Nanobody mutations against phage T4 gp25

The target is baseplate wedge protein gp25 of Enterobacteria phage T4.

Target sequence: ANINKLYSDIDPEMKMDWNKDVSRSLGLRSIKNSLLGIITTRKGSRPFDPEFGCDLSDQLFENMTPLTADTVERNIESAVRNYEPRIDKLAVNVIPVYDDYTLIVEIRFSVIDNPDDIEQIKLQLASSNRV

Starting nanobody: DVQLVESGGGLVQPGGSLRLSCAASGFTLSKYEMGWFRQAPGKEREFIGTIRRNIVVMWYAVSEKGRFTISRDNSKNTLYLQMNSLRPEDTAVYYCARSRTTRFFEPFAYWGQGTLVTVSS

Folding the sequences together gives this model.
Amino acid sequence: ANINKLYSDIDPEMKMDWNKDVSRSLGLRSIKNSLLGIITTRKGSRPFDPEFGCDLSDQLFENMTPLTADTVERNIESAVRNYEPRIDKLAVNVIPVYDDYTLIVEIRFSVIDNPDDIEQIKLQLASSNRV
Amino acid sequence: DVQLVESGGGLVQPGGSLRLSCAASGFTLSKYEMGWFRQAPGKEREFIGTIRRNIVVMWYAVSEKGRFTISRDNSKNTLYLQMNSLRPEDTAVYYCARSRTTRFFEPFAYWGQGTLVTVSS
Repeated sequence: ANINKLYSDIDPEMKMDWNKDVSRSLGLRSIKNSLLGIITTRKGSRPFDPEFGCDLSDQLFENMTPLTADTVERNIESAVRNYEPRIDKLAVNVIPVYDDYTLIVEIRFSVIDNPDDIEQIKLQLASSNRV
Repeated sequence: DVQLVESGGGLVQPGGSLRLSCAASGFTLSKYEMGWFRQAPGKEREFIGTIRRNIVVMWYAVSEKGRFTISRDNSKNTLYLQMNSLRPEDTAVYYCARSRTTRFFEPFAYWGQGTLVTVSS
């Protein structure tokens, strides 16, 4: 067992995936964390970089249409290209799930250092409350 | 003092449901990014999802078609993880976590001690 407070810092997360190239795994994790941050940050919420982030709002989830998915897709693509320079190839696909008021976001990407290796993250985005 | 106390774990049969709770003290839960993680025996800690303000982001490989959802009750300063359609591979110790500060891009720095969920016949 670990000591919870001592092992709740950043270091435990940097040890993941030992069975692969540890250096490569740490770099990919850093990029994946950056993508999560970009997607979850509302534009204008950083005083020193007001263009950082995506415009995800509760109204998007309550009033979804096929156009909503396209708009979110373009916003994510633009934000990633503006704020994550380590990515070479990028494809973003946003799939609305209307009955659940959610968006499924698939991001396929490669890193500049390894442009032929395609990585993928898949996220489910929702309002914390259907309101 | 920042404290996070998970509860609600236990033994459940496959296909069952559980709601985990994470009681927060020493801070206002709604001001921070809060997350859920799990760790199966002998495996690395796995991200499940996060909530910030009104947006929930779930890692699809874990939650799939919405099996897991995150919510919170600000009046009780409590974070929840609702888990449905549980499978034996969901057996793990589940942890809640808080970002280091209220700023964006902060790592998760405060962790609870975890609550064990066992999915078995």

All structures and binding changes here are computed predictions, not experimental observations.

Problem. In the binder, E33 makes no lasting contact, R53 grazes target R42 and S128, N54 hydrogen-bonds to target D58 and S128, and M58 pairs backbones with target Q124. Does E33→A/R53→E/N54→S/M58→L make the binder stickier?

Solution. Yes, it is predicted to be stickier and becomes the incumbent. E53 forms a salt bridge with target R42, L58 adds packing against target Q124, and S54 keeps target S128 but loses target D58. Replacing like charges with opposite ones plausibly helps, though no mutation is isolated.

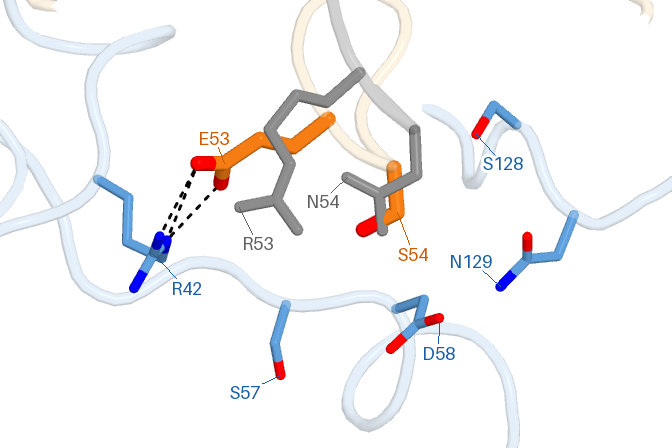
N54→S/R53→E near target R42, D58 and S128, with old side chains gray, new ones orange and target residues blue. Only one of the repeated predictions is pictured each time, with dashes for its possible hydrogen bonds; only those that persist from model to model count as bonds in the text.

Problem. Binder E53 pairs with target R42, while S54, V56 and L58 bond to the backbone of target S128, A126 and Q124. How should E53→W/S54→Y/V56→H/L58→S rank against the incumbent?

Solution. Far below it in predicted binding. No reliable pose emerges; lost charge pairing and crowding along CDR2 are possible causes.

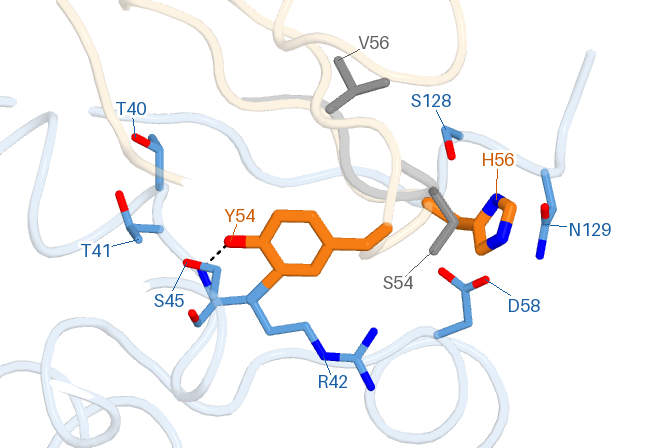
S54→Y/V56→H near target R42, D58 and S128, with the old binder overlaid on the new pose.

Problem. Binder P107, in CDR3, has no steady target contact. Which way does affinity move with P107→E?

Solution. Upward, as modelled, and this variant becomes the incumbent. E107 also lacks a steady partner, and the shifted pose loses the salt bridge from binder E44 to target R29. The contacts do not explain the gain.

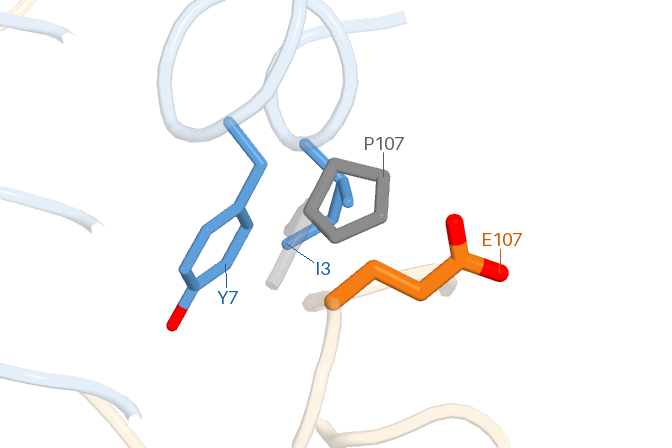
P107→E near target I3 and Y7.

Problem. Binder F104, in CDR3, rests against target R46. Does F104→L raise, lower or preserve binding?

Solution. It lowers predicted binding, so F104 stays. The pose shifts and leucine meets target R42 instead. A broad aromatic face may suit target R46 better than a smaller, branched chain.

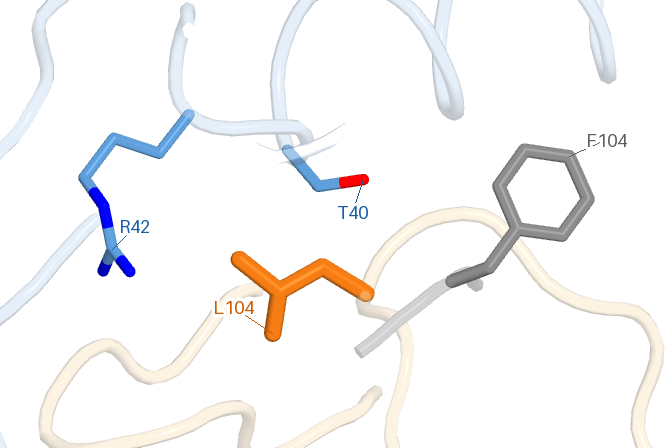
F104→L near target T40 and R42, with the old binder overlaid on the new pose.

Problem. In the binder's CDR2, I51 brushes target S128, R52 skims the target loop around T41, and E53 pairs with target R42. Does I51→E/R52→Y/E53→H make the binder stickier?

Solution. No, it is predicted to be about equally sticky, and the incumbent stands. E51 hydrogen-bonds to target S128, Y52 lies against target T40 and T41, and H53 touches target R42. These contacts may offset the lost salt bridge.

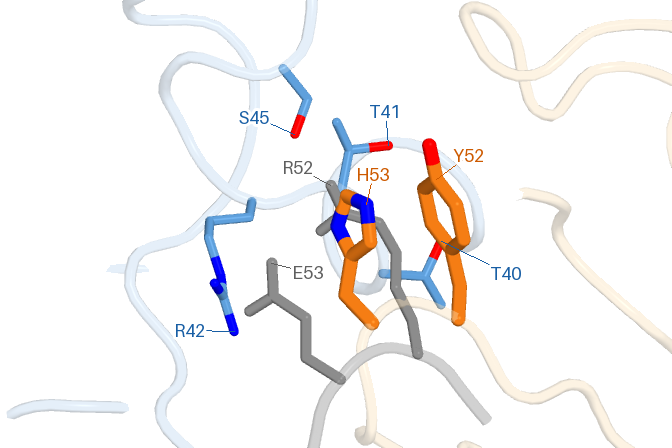
R52→Y/E53→H near target T40, T41 and R42.

Problem. Binder F105 covers target G37 and makes a backbone hydrogen bond with target T41. How should F105→Y rank against the incumbent?

Solution. Level with it in predicted binding, so F105 remains. Tyrosine loses that bond but still covers target G37, suggesting its hydroxyl adds little.

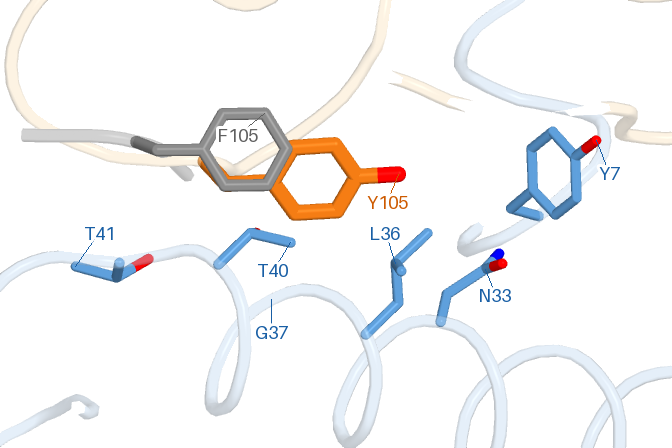
F105→Y near target L36, G37 and T41.

Problem. Which way does affinity move with F105→M, which replaces the binder's ring over target G37 with a flexible chain?

Solution. Nowhere; computed affinity stays put, as does the incumbent. Methionine contacts target G37 and F52, so nonpolar bulk seems sufficient without a ring.

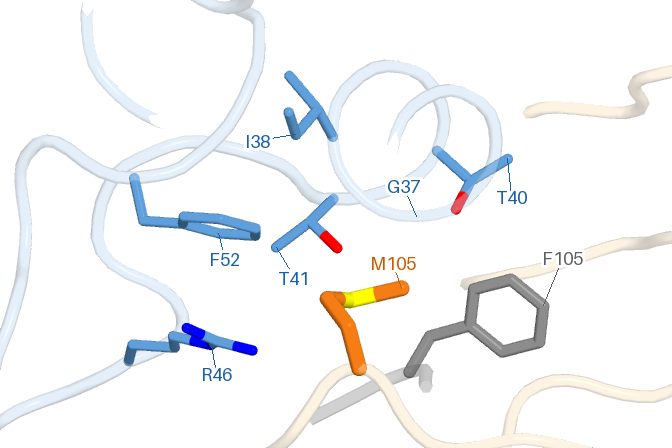
F105→M near target G37 and F52, with the old binder overlaid on the new pose.

Problem. Binder E53, I55 and F104 contact target R42, F61 and R46 respectively, while E107 has no steady partner. Does E53→D/I55→Y/F104→Y/E107→Y raise, lower or preserve binding?

Solution. It lowers predicted binding and is dropped. D53 keeps the salt bridge, Y55 hydrogen-bonds to the backbone of target I39, Y104 lies along target S45 to P47, and Y107 bonds to the backbone of target D17 to N19. These added contacts leave the decline unexplained.

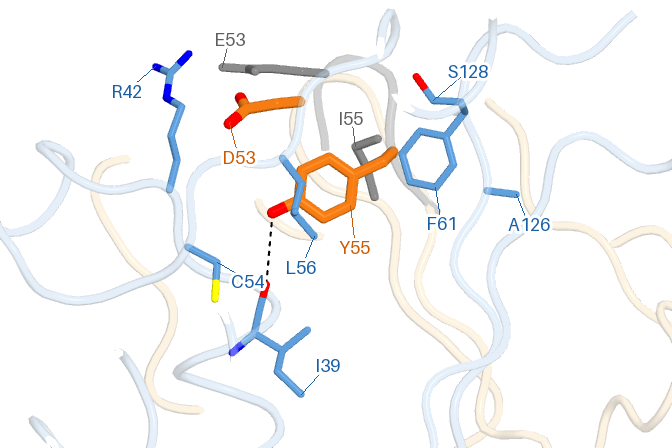
I55→Y/E53→D near target I39, R42, L56 and F61.

Problem. Binder V56 contacts target A126 and S128, F104 and E106 engage target R46, and F105 covers target G37. Does V56→Y/F104→W/F105→T/E106→I make the binder stickier?

Solution. No, it is modelled as about equally sticky and is not kept. Y56 retains the backbone pairing, W104 spreads across target S34, I38, R46 and F52, and T105 only grazes target N33. I106 gives up a salt bridge but covers target L36 and G37, perhaps standing in for binder F105.

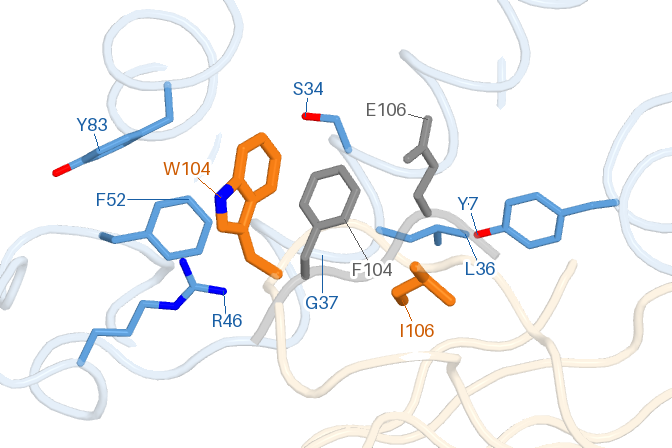
F104→W/E106→I near target L36, G37, R46 and F52, with the old binder overlaid on the new pose.

Problem. Binder F105 still sits over target G37. How should F105→L rank against the incumbent?

Solution. Level, by prediction, leaving the incumbent unchanged. Leucine meets target T41, R46 and F52 while binder F104 moves onto target L36 and G37. The two hydrophobic neighbours appear able to trade roles.

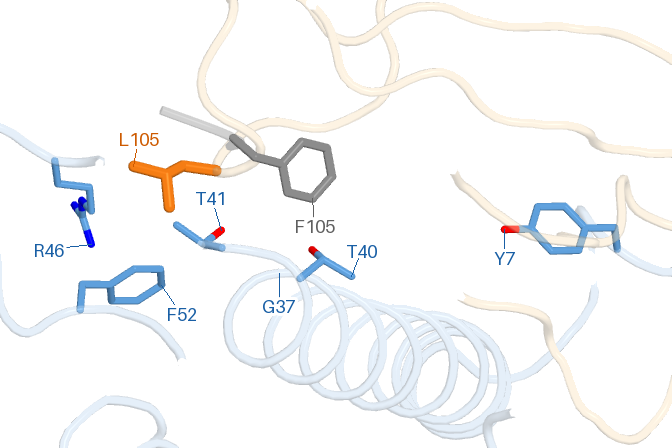
F105→L near target T41, R46 and F52.

Problem. Binder I51 lightly touches target S128. Which way does affinity move with I51→H?

Solution. Predicted affinity holds steady, and I51 stays. Histidine hydrogen-bonds to target S128, but binder V56 stops packing there, possibly cancelling the benefit.

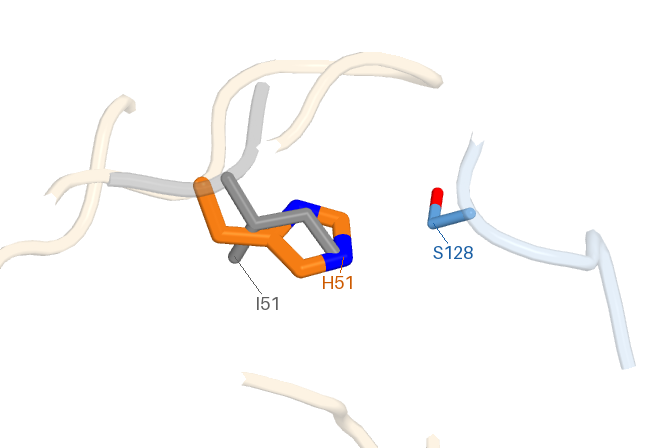
I51→H beside target S128.

Problem. Binder R52 skims the target loop around T41, V57 nestles against target T40, L123 and L125, and E106 forms a salt bridge with target R46. Does R52→F/V57→I/E106→D raise, lower or preserve binding?

Solution. It raises predicted binding slightly, giving a new incumbent. I57 additionally reaches target I39, F52 only brushes target T40, and D106 has no steady contact. Isoleucine's extra carbon may fill the hydrophobic site better, but the mutations come together, and the shifted pose also restores binder E44's salt bridge to target R29.

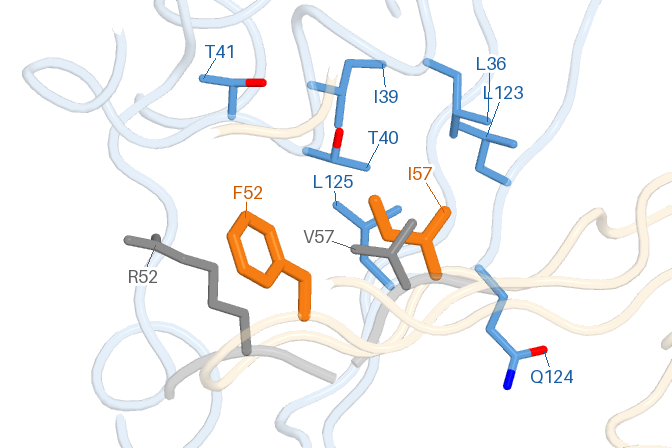
V57→I/R52→F near target I39, T40, L123 and L125.

Problem. Binder T50 and F52 graze target T40, W59 lies on target I121 and L123, and E107 has no steady partner. Does T50→S/F52→T/W59→N/E107→Y make the binder stickier?

Solution. No, it is expected to be about as sticky, and the incumbent holds. N59 scarcely reaches the target strand, and binder E53 loses its salt bridge. Possibly in compensation, T52 meets target T40, while Y107 contacts target I10 and N33 and hydrogen-bonds to target S30.

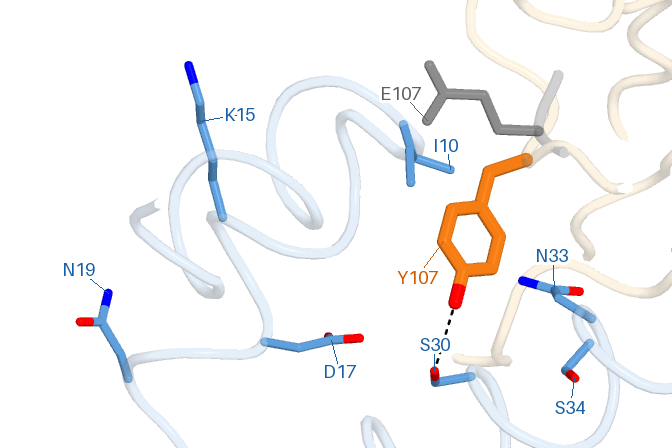
E107→Y near target I10, S30 and N33.

Problem. Binder I55 touches target L56 and F61, R103 makes a backbone hydrogen bond with target S45, and F105 covers target L36 and G37. How should I55→G/R103→L/F105→G rank against the incumbent?

Solution. Far below it in predicted binding, with no dependable pose. The glycines remove hydrophobic side chains and may loosen both loops, though no single mutation can be blamed.

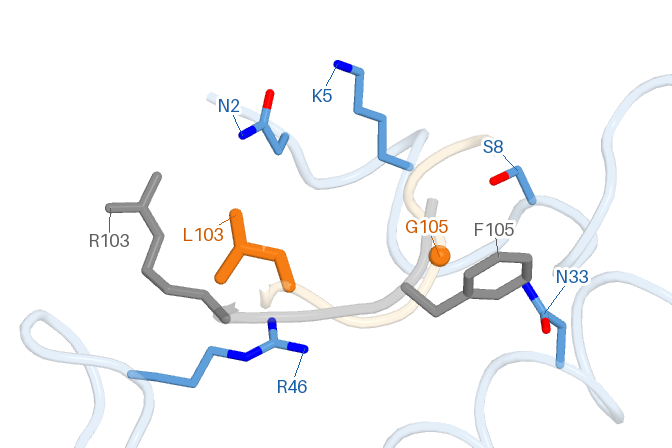
F105→G/R103→L near target N33 and R46, with the old binder overlaid on the new pose.

The best design carries E33→A/R52→F/R53→E/N54→S/V57→I/M58→L/E106→D/P107→E. It is predicted to bind far better than the starting nanobody, with moderate confidence in its modelled interface.

Final sequence: DVQLVESGGGLVQPGGSLRLSCAASGFTLSKYAMGWFRQAPGKEREFIGTIFESIVILWYAVSEKGRFTISRDNSKNTLYLQMNSLRPEDTAVYYCARSRTTRFFDEFAYWGQGTLVTVSS

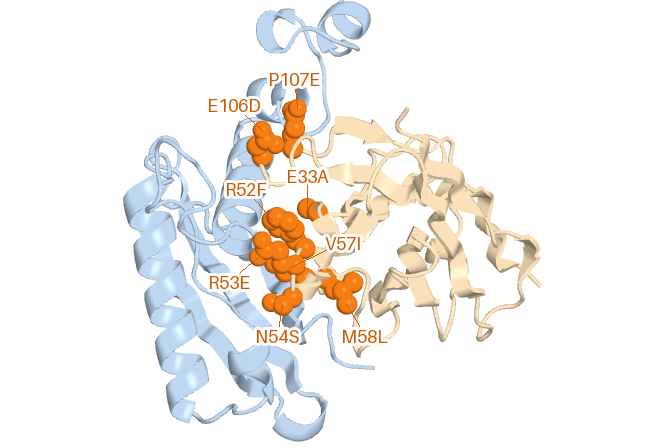
The final complex, with the target pale blue, the binder pale orange and mutated side chains as orange spheres.

The predictions favor a binder whose residues 54, 56, 58 and 60 pair backbones with target S128, A126, Q124 and K122. Between them, hydrophobic side chains supply the packing: I55 against target L56 and F61, I57 against target I39, L123 and L125, and W59 against target I121 and L123. An acidic residue at binder position 53 complements target R42, although both it and W59 are replaced without net loss in variants that gain other contacts.

In the binder's CDR3, the predictions favor phenylalanine over leucine at 104, a sizeable, mostly nonpolar residue at 105, and glutamate over proline at 107. They disfavor combinations that crowd CDR2 with large rings or strip positions 55 and 105 to glycine, and extra contacts alone do not ensure stronger predicted binding.